Researcher: What is the starting design, and how does it sit on its target?
The target, a pyrophosphorylase from a Chloroflexota bacterium (possibly just one domain): MAGRVLSTPEAVQSAQRLQTILAGSLTNDLRQLQQLGTELSNPNNWDGPIAAKFRGEWPNESKALQQAITNLEQLQKQAQTILQNIMKAGGA
The starting 65-residue minibinder: HNIESAIEQVEKIKPTLERIKRKHEKIIRDNPGSEDLRHIRRMLRAIEAALANLDIFEEILEEIS

This is the structural model for those sequences.
Amino acid sequence: MAGRVLSTPEAVQSAQRLQTILAGSLTNDLRQLQQLGTELSNPNNWDGPIAAKFRGEWPNESKALQQAITNLEQLQKQAQTILQNIMKAGGA
Amino acid sequence: HNIESAIEQVEKIKPTLERIKRKHEKIIRDNPGSEDLRHIRRMLRAIEAALANLDIFEEILEEIS
């Protein structure tokens, strides 16, 4: 709700949780996912019929995953702004 | 604005991850018992963790809004 003052400690705690989720768990999971997919796409690391099918599909999924990582970086900035706005509106 | 914009960003990311998740789940269904599934399960665990964190993130945004 734009314009509503959120001055409770819960709102601040919740906004701090947003930052923790983004900076720690979510960004690391997506980077690890992209790194692992790239390693599995190298036939020197993994080969065979399943590996070949994965290798054929991974470039498209890697591109989509890179876009998601870029969107997460924007989301991290938005979470910082949300926290700052709650603190200003709540009298922090 | 900022909370609504953040929810929109989460909604843009989730379909990509869910599509990738479904592709990995299909590989598991199609190749039961294969040793190579260990690699696919590693991928799937990372996708599932990211989706779970996005769900929590979105729930928190809705609580704040």
């Amino acid at each position: 709700m734009a314009g509503r003052v959120l001055s409770t400690p819960e709102a601040v705690q919740s906004a701090q949780r947003l930052q923790t989720i983004l900076a720690g768990s979510l960004t690391n999971d997506l980077r690890q996912l992209q790194q692992l997919g790239t390693e599995l796409s190298n036939p020197n690391n993994w080969d065979g019929p399943i590996a070949a099918k994965f290798r054929g599909e991974w470039p498209n999924e890697s591109k989509a995953l890179q876009q998601a990582i870029t969107n997460l970086e924007q989301l991290q900035k938005q979470a910082q702004t949300i926290l700052q706005n709650i603190m200003k509106a709540g009298g922090a | 604005h900022n909370i609504e914009s953040a929810i929109e960003q989460v909604e843009k990311i989730k379909p990509t991850l869910e599509r990738i998740k479904r592709k990995h789940e299909k590989i598991i269904r199609d190749n039961p018992g294969s040793e190579d599934l260990r690699h696919i399960r590693r991928m799937l665990r990372a996708i599932e963790a990211a989706l779970a964190n996005l769900d929590i993130f979105e729930e928190i945004l809705e609580e704040i809004s």

Modeller: Every structure and outcome here is computed, not measured. The binder lays two helices across a mostly helical surface. Its first helix runs along the target from I82 to E61, while its second covers target leucines 18, 26, 33 and 36 and reaches W46.

Researcher: Take A6W, I13K and I64V together. Binder A6 rests on target Q78, I13 on target N71 and L72, and I64 on target S14 and I86.

Modeller: This variant is a poorer predicted binder, so the start remains the incumbent. W6 spreads over target L75, Q78, A79 and I82, but binder I3 and S5 lose their contacts. K13 brings a charge beside target L72, and V64 only grazes target L6. Any of these could be the cost.

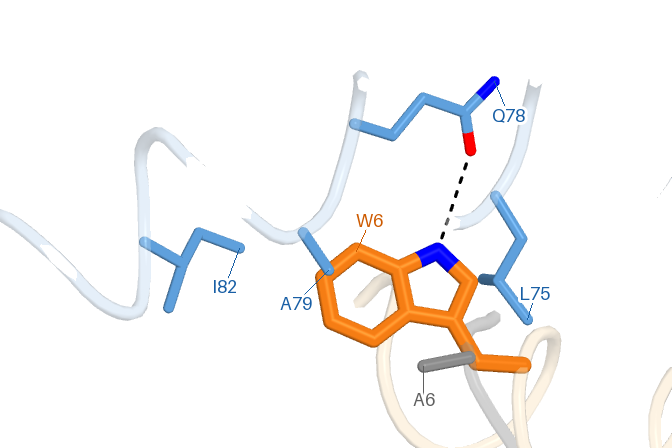
A6W beside target L75, Q78, A79 and I82, with the old side chain gray, the new one orange and target residues blue. In every panel, a dashed line is a polar contact in that particular model; the text goes by what most predictions agree on, which may be fewer bonds.

Researcher: What about I20F? Binder I20 lies against target E61.

Modeller: It outperforms in silico and becomes the incumbent. F20 keeps that contact and adds target W58, although binder M43 loses touch with W58. The larger ring probably fills the space beside the tryptophan better.

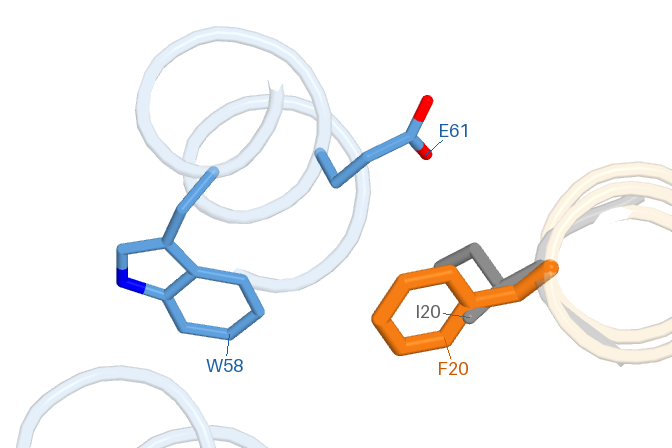
I20F with target W58 and E61.

Researcher: And S5D, A46I and I64L? Binder S5 hydrogen-bonds to target Q78, A46 touches target L33, and I64 now sits on target L6.

Modeller: The variant is far superior by the score, and all three carry forward. I46 covers target D29, Q32 and L33, and L64 settles against target A11, S14 and I86. D5 hardly reaches Q78. Broader packing along the second helix is the likely gain, though no mutation is isolated.

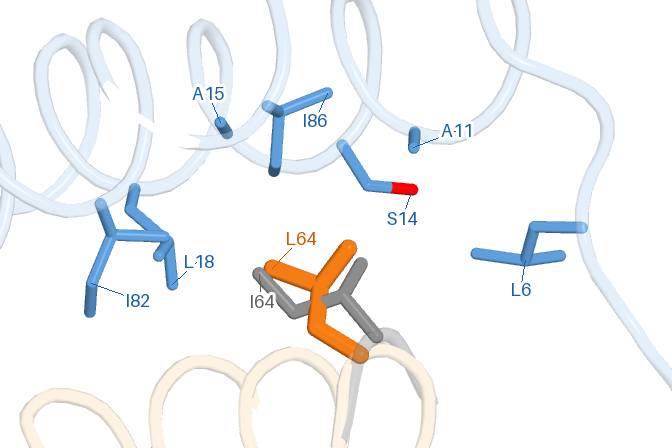
I64L among target L6, A11, S14, A15, L18, I82 and I86.

Researcher: What does E62A do? Binder E62 has no lasting contact with the target.

Modeller: It is predicted to be neutral, and the incumbent stays. Alanine makes no steady contact either, presumably because this position lies outside the interface.

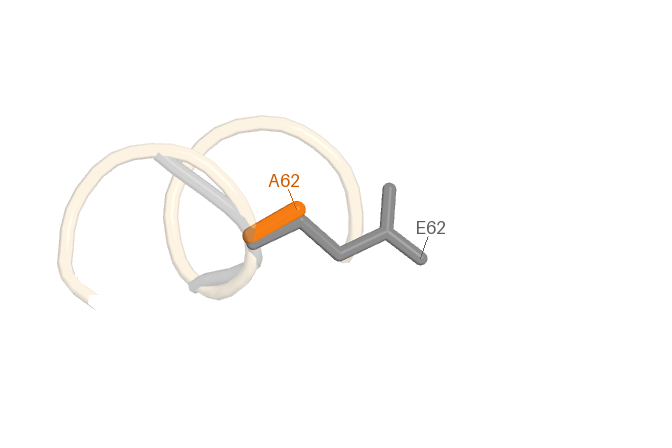
E62A, with no target residue near enough to draw.

Researcher: Consider M43I, I60E and E63K. Binder M43 contacts target L33, L36, G37, L40 and F54. I60 lies on target S14, R17 and L18, and E63 brushes target L6 and S14.

Modeller: The combination is predicted to bind more weakly and is dropped. I43 loses L33 and G37. E60 gains hydrogen bonds to S14 and a salt bridge with R17, but K63 puts a positive charge near that arginine. Shorter reach at 43 and repulsion at 63 are both plausible causes.

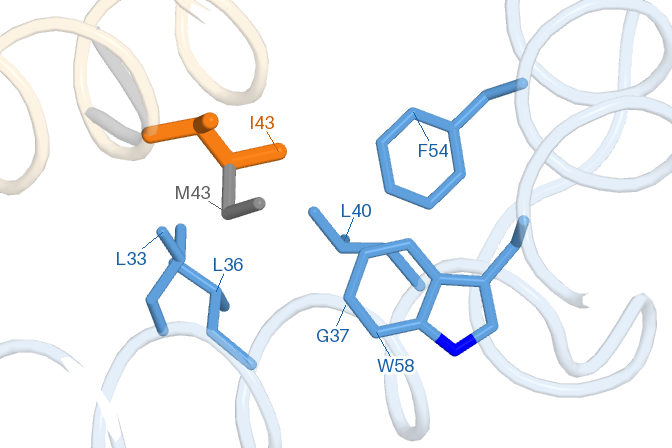
M43I with target L33, L36, G37, L40, F54 and W58.

Researcher: How about Q9N, F20L and N31D? Binder Q9 skims target N71, Q74, L75 and Q78, F20 meets target W58 and E61, and N31 touches target I50.

Modeller: The score is about level, so the incumbent holds. N9 hydrogen-bonds to Q78 and the backbone of N71, and D31 forms a salt bridge with target K53. L20 gives up W58, which binder M43 regains. Gains and losses may cancel.

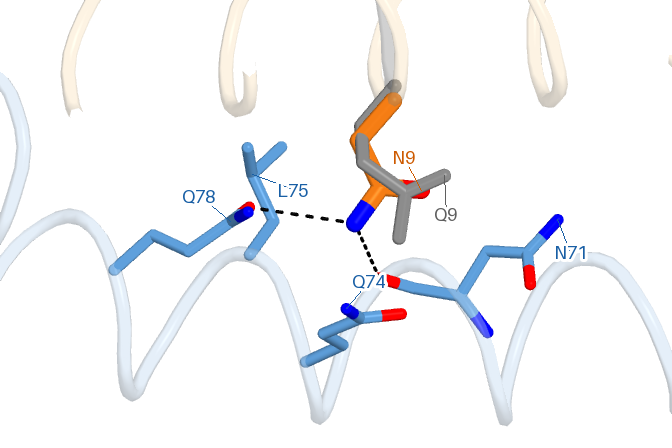
Q9N with target N71, Q74, L75 and Q78.

Researcher: And Q9K, T16V and L17A? Binder Q9 has those same light contacts, T16 rests on target A64, and L17 on target L30.

Modeller: This variant underperforms by a wide margin in silico and is discarded. K9 lies along target Q74, L75 and Q78, hydrogen-bonding to the last, and V16 keeps A64. A17 loses L30, and binder R19 loses its salt bridge with target E61. I suspect a cavity where the leucine was, but the other mutations may contribute.

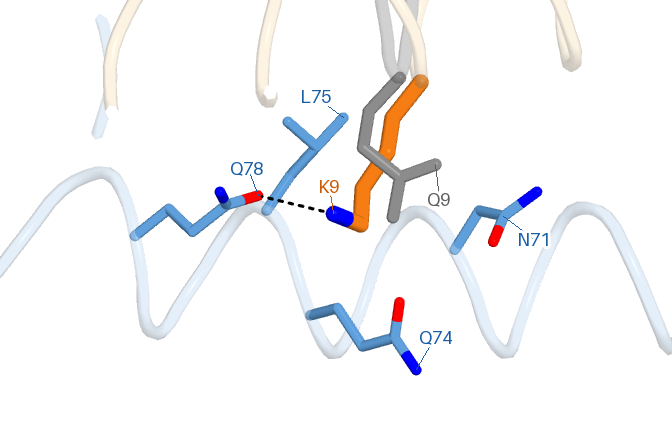
Q9K with target N71, Q74, L75 and Q78.

Researcher: What of K12Q, I13Y and R42W? Binder K12 grazes target N71, I13 sits on target N71 and L72, and R42 on target L36.

Modeller: Together they are predicted to be strongly deleterious, and none is kept. Q12 has no steady partner, and W42 adds no new one. Y13 hydrogen-bonds to N71 but loses L72, suggesting that tyrosine fits poorly where isoleucine meets that leucine.

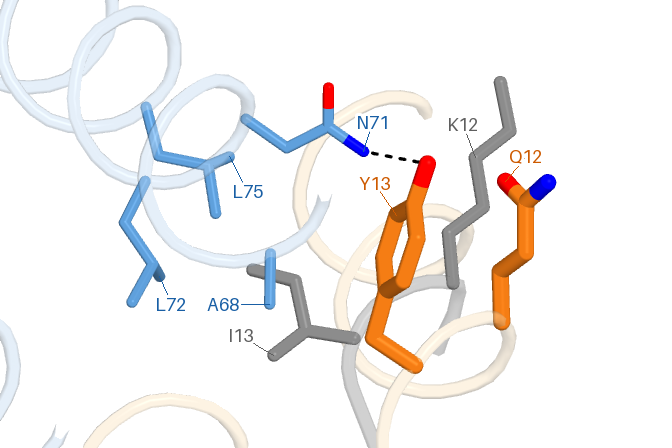
I13Y and K12Q with target A68, N71, L72 and L75.

Researcher: Take I60V alone. Binder I60 covers target S14, R17 and L18.

Modeller: Predicted binding is essentially unchanged, as is the incumbent. Valine reaches all three, so isoleucine's extra carbon seems dispensable.

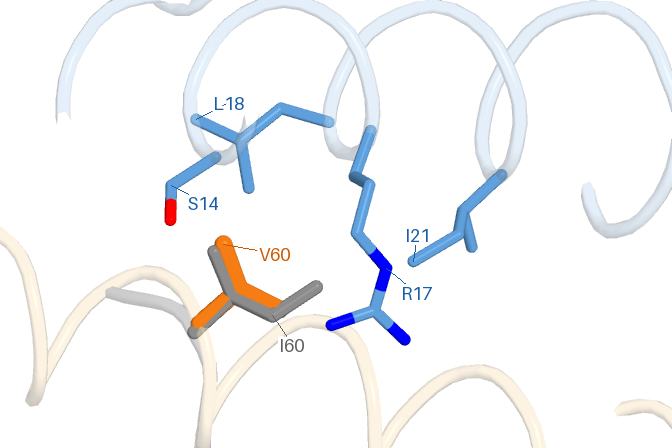
I60V with target S14, R17, L18 and I21.

Researcher: What about N2D, I13R and E63L? Binder N2 skims target T81, I82 and N85, I13 meets target N71 and L72, and E63 brushes target L6 and S14.

Modeller: That set is inferior by the score and is left behind. D2 and L63 make only glancing contacts. R13 touches target A68 and N71 but not L72, and binder F57 loses target L75. Lysine, tyrosine and arginine at 13 all appear in poorer variants, hinting at a preference for a compact hydrophobic residue, though each comes with other mutations.

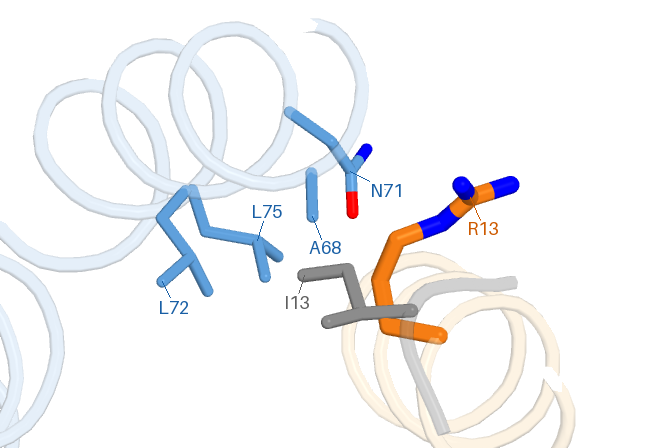
I13R with target A68, N71, L72 and L75.

Researcher: And Q9N by itself, replacing the glutamine that skims target N71, Q74, L75 and Q78?

Modeller: It is neither a better nor a poorer predicted binder, so Q9 stays. N9 contacts L75 and hydrogen-bonds to Q78, but these additions apparently count for little.

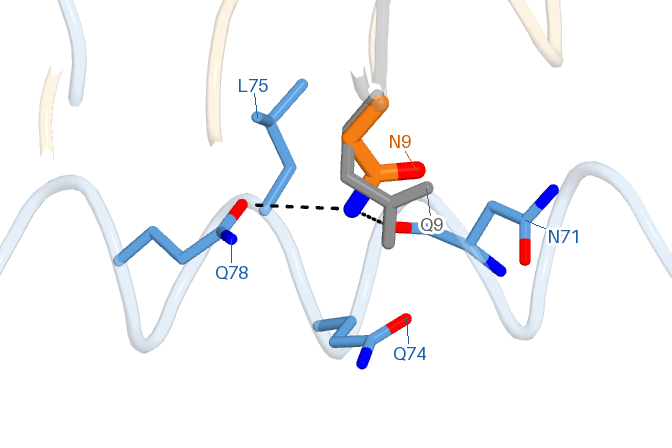
Q9N with target N71, Q74, L75 and Q78.

Researcher: Consider N2A, Q9T and T16I. Binder N2 and Q9 touch the target only lightly, and T16 rests on target A64.

Modeller: This variant is predicted to bind more tightly and becomes the incumbent. A2 remains peripheral. T9 sits on target N71 and L75 and hydrogen-bonds to Q78, while I16 extends across target A64, Q67 and A68. Since asparagine makes a similar hydrogen bond without benefit, added packing is the likelier reason, though the credit can't be divided.

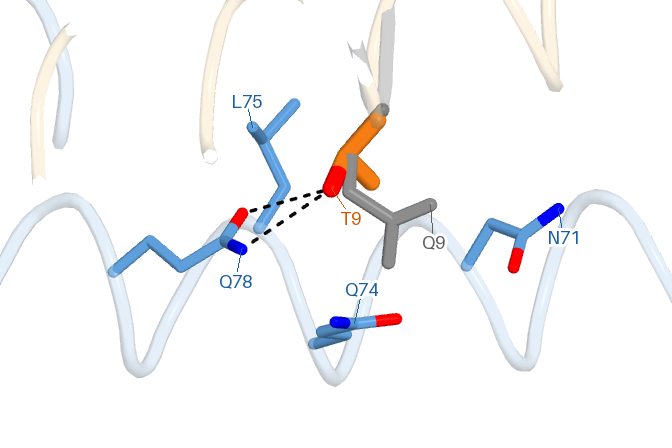
Q9T with target N71, Q74, L75 and Q78.

Researcher: What does V10S do? Binder V10 leans on target L75.

Modeller: It performs about equally in silico and is not adopted. S10 hardly reaches L75, while binder T9 picks up target Q74 and binder K12 picks up target N71. The neighbours may compensate.

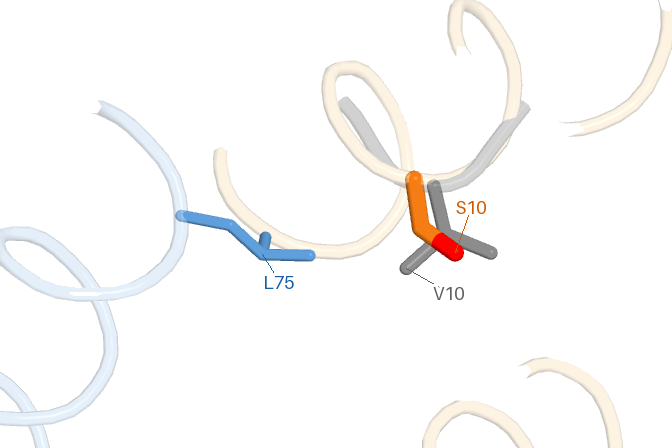
V10S with target L75.

Researcher: How about R19K, I46S and F57I? Binder R19 pairs with target E61, I46 covers target D29, Q32 and L33, and F57 contacts target L18, I21, L22 and L75.

Modeller: The predicted effect is neutral, leaving the incumbent in place. K19 loses the salt bridge, S46 keeps only L33, and I57 loses L75. Binder A50 gains packing and a backbone hydrogen bond with target D29, but the contacts don't fully explain why so much loss is tolerated.

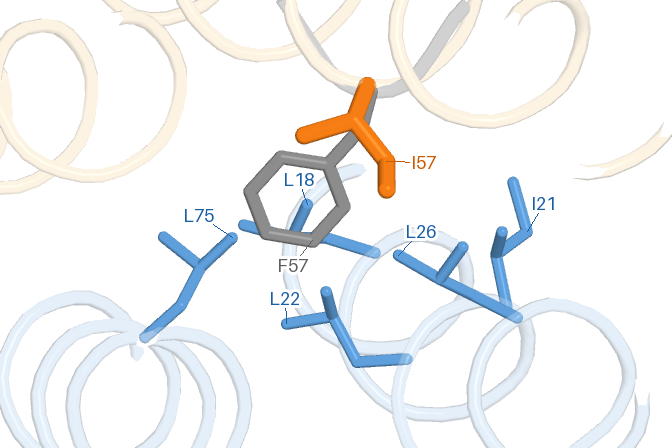
F57I with target L18, I21, L22, L26 and L75.

Researcher: And I3E, I47G and E63D? Binder I3 touches target I82, I47 touches target L33, and E63 brushes target L6 and S14.

Modeller: The score hardly moves, and the incumbent stands. E3 still meets I82, G47 nearly loses L33, and D63 forms a salt bridge with target R4. Binder F20 shifts from target W58 and E61 to L65. Repacking and the new charge pair may offset the missing side chain.

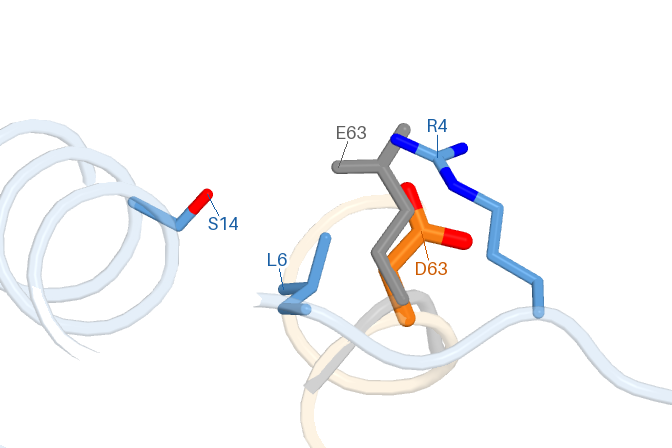
E63D with target R4, L6 and S14.

Researcher: What about I60E alone, where the isoleucine lies on target S14, R17 and L18?

Modeller: It is predicted to bind about as tightly and is not kept. E60 hydrogen-bonds to S14, pairs with R17 and still touches L18, plausibly trading nonpolar contact for polar. That points to M43I or E63K in the earlier poorer variant containing I60E, although the incumbent has since changed.

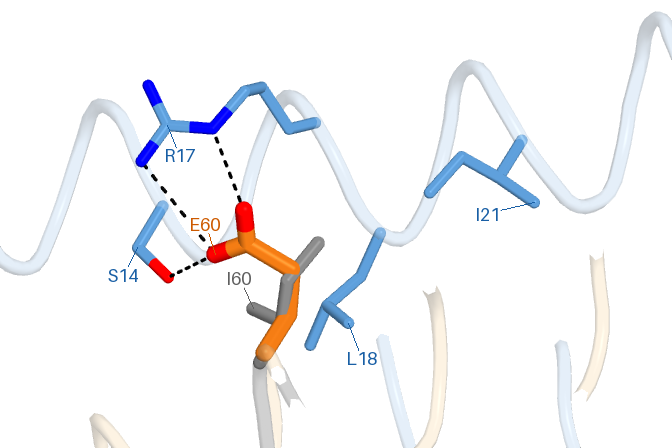
I60E with target S14, R17, L18 and I21.

Researcher: Which design is best overall?

Modeller: The one carrying N2A, S5D, Q9T, T16I, I20F, A46I and I64L. It is far superior to the start by the score, with a confidently predicted interface.
Its sequence: HAIEDAIETVEKIKPILERFKRKHEKIIRDNPGSEDLRHIRRMLRIIEAALANLDIFEEILEELS

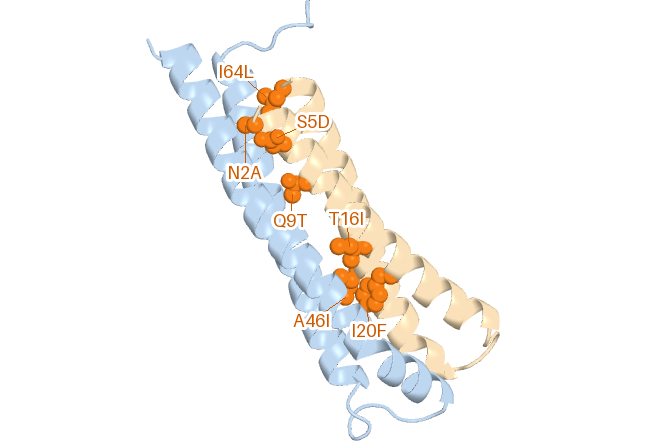
The final complex, with the target pale blue, the binder pale orange and side chains that differ from the start as orange spheres.

Researcher: So what does this target want from a binder?

Modeller: The predictions favor hydrophobic packing along both helices. The clearest single gain is phenylalanine at binder position 20, beside target W58. With less certainty, they favor I13 against target L72, L17 against target L30, and flexible M43 among target L33, L36, L40 and F54. Binder T9, I16, I46 and L64 each broaden contact within improved combinations, and position 57 covers target L18, I21 and L22 as either phenylalanine or isoleucine.

Binder position 60 accepts isoleucine, valine or glutamate, 10 tolerates serine, and 62 tolerates alanine. Added hydrogen bonds or salt bridges do not by themselves improve predicted binding. Judging from combined mutations, the predictions disfavor charged or bulky residues at binder position 13, shrinking 17 or 43, and a positive charge at 63 near target R17.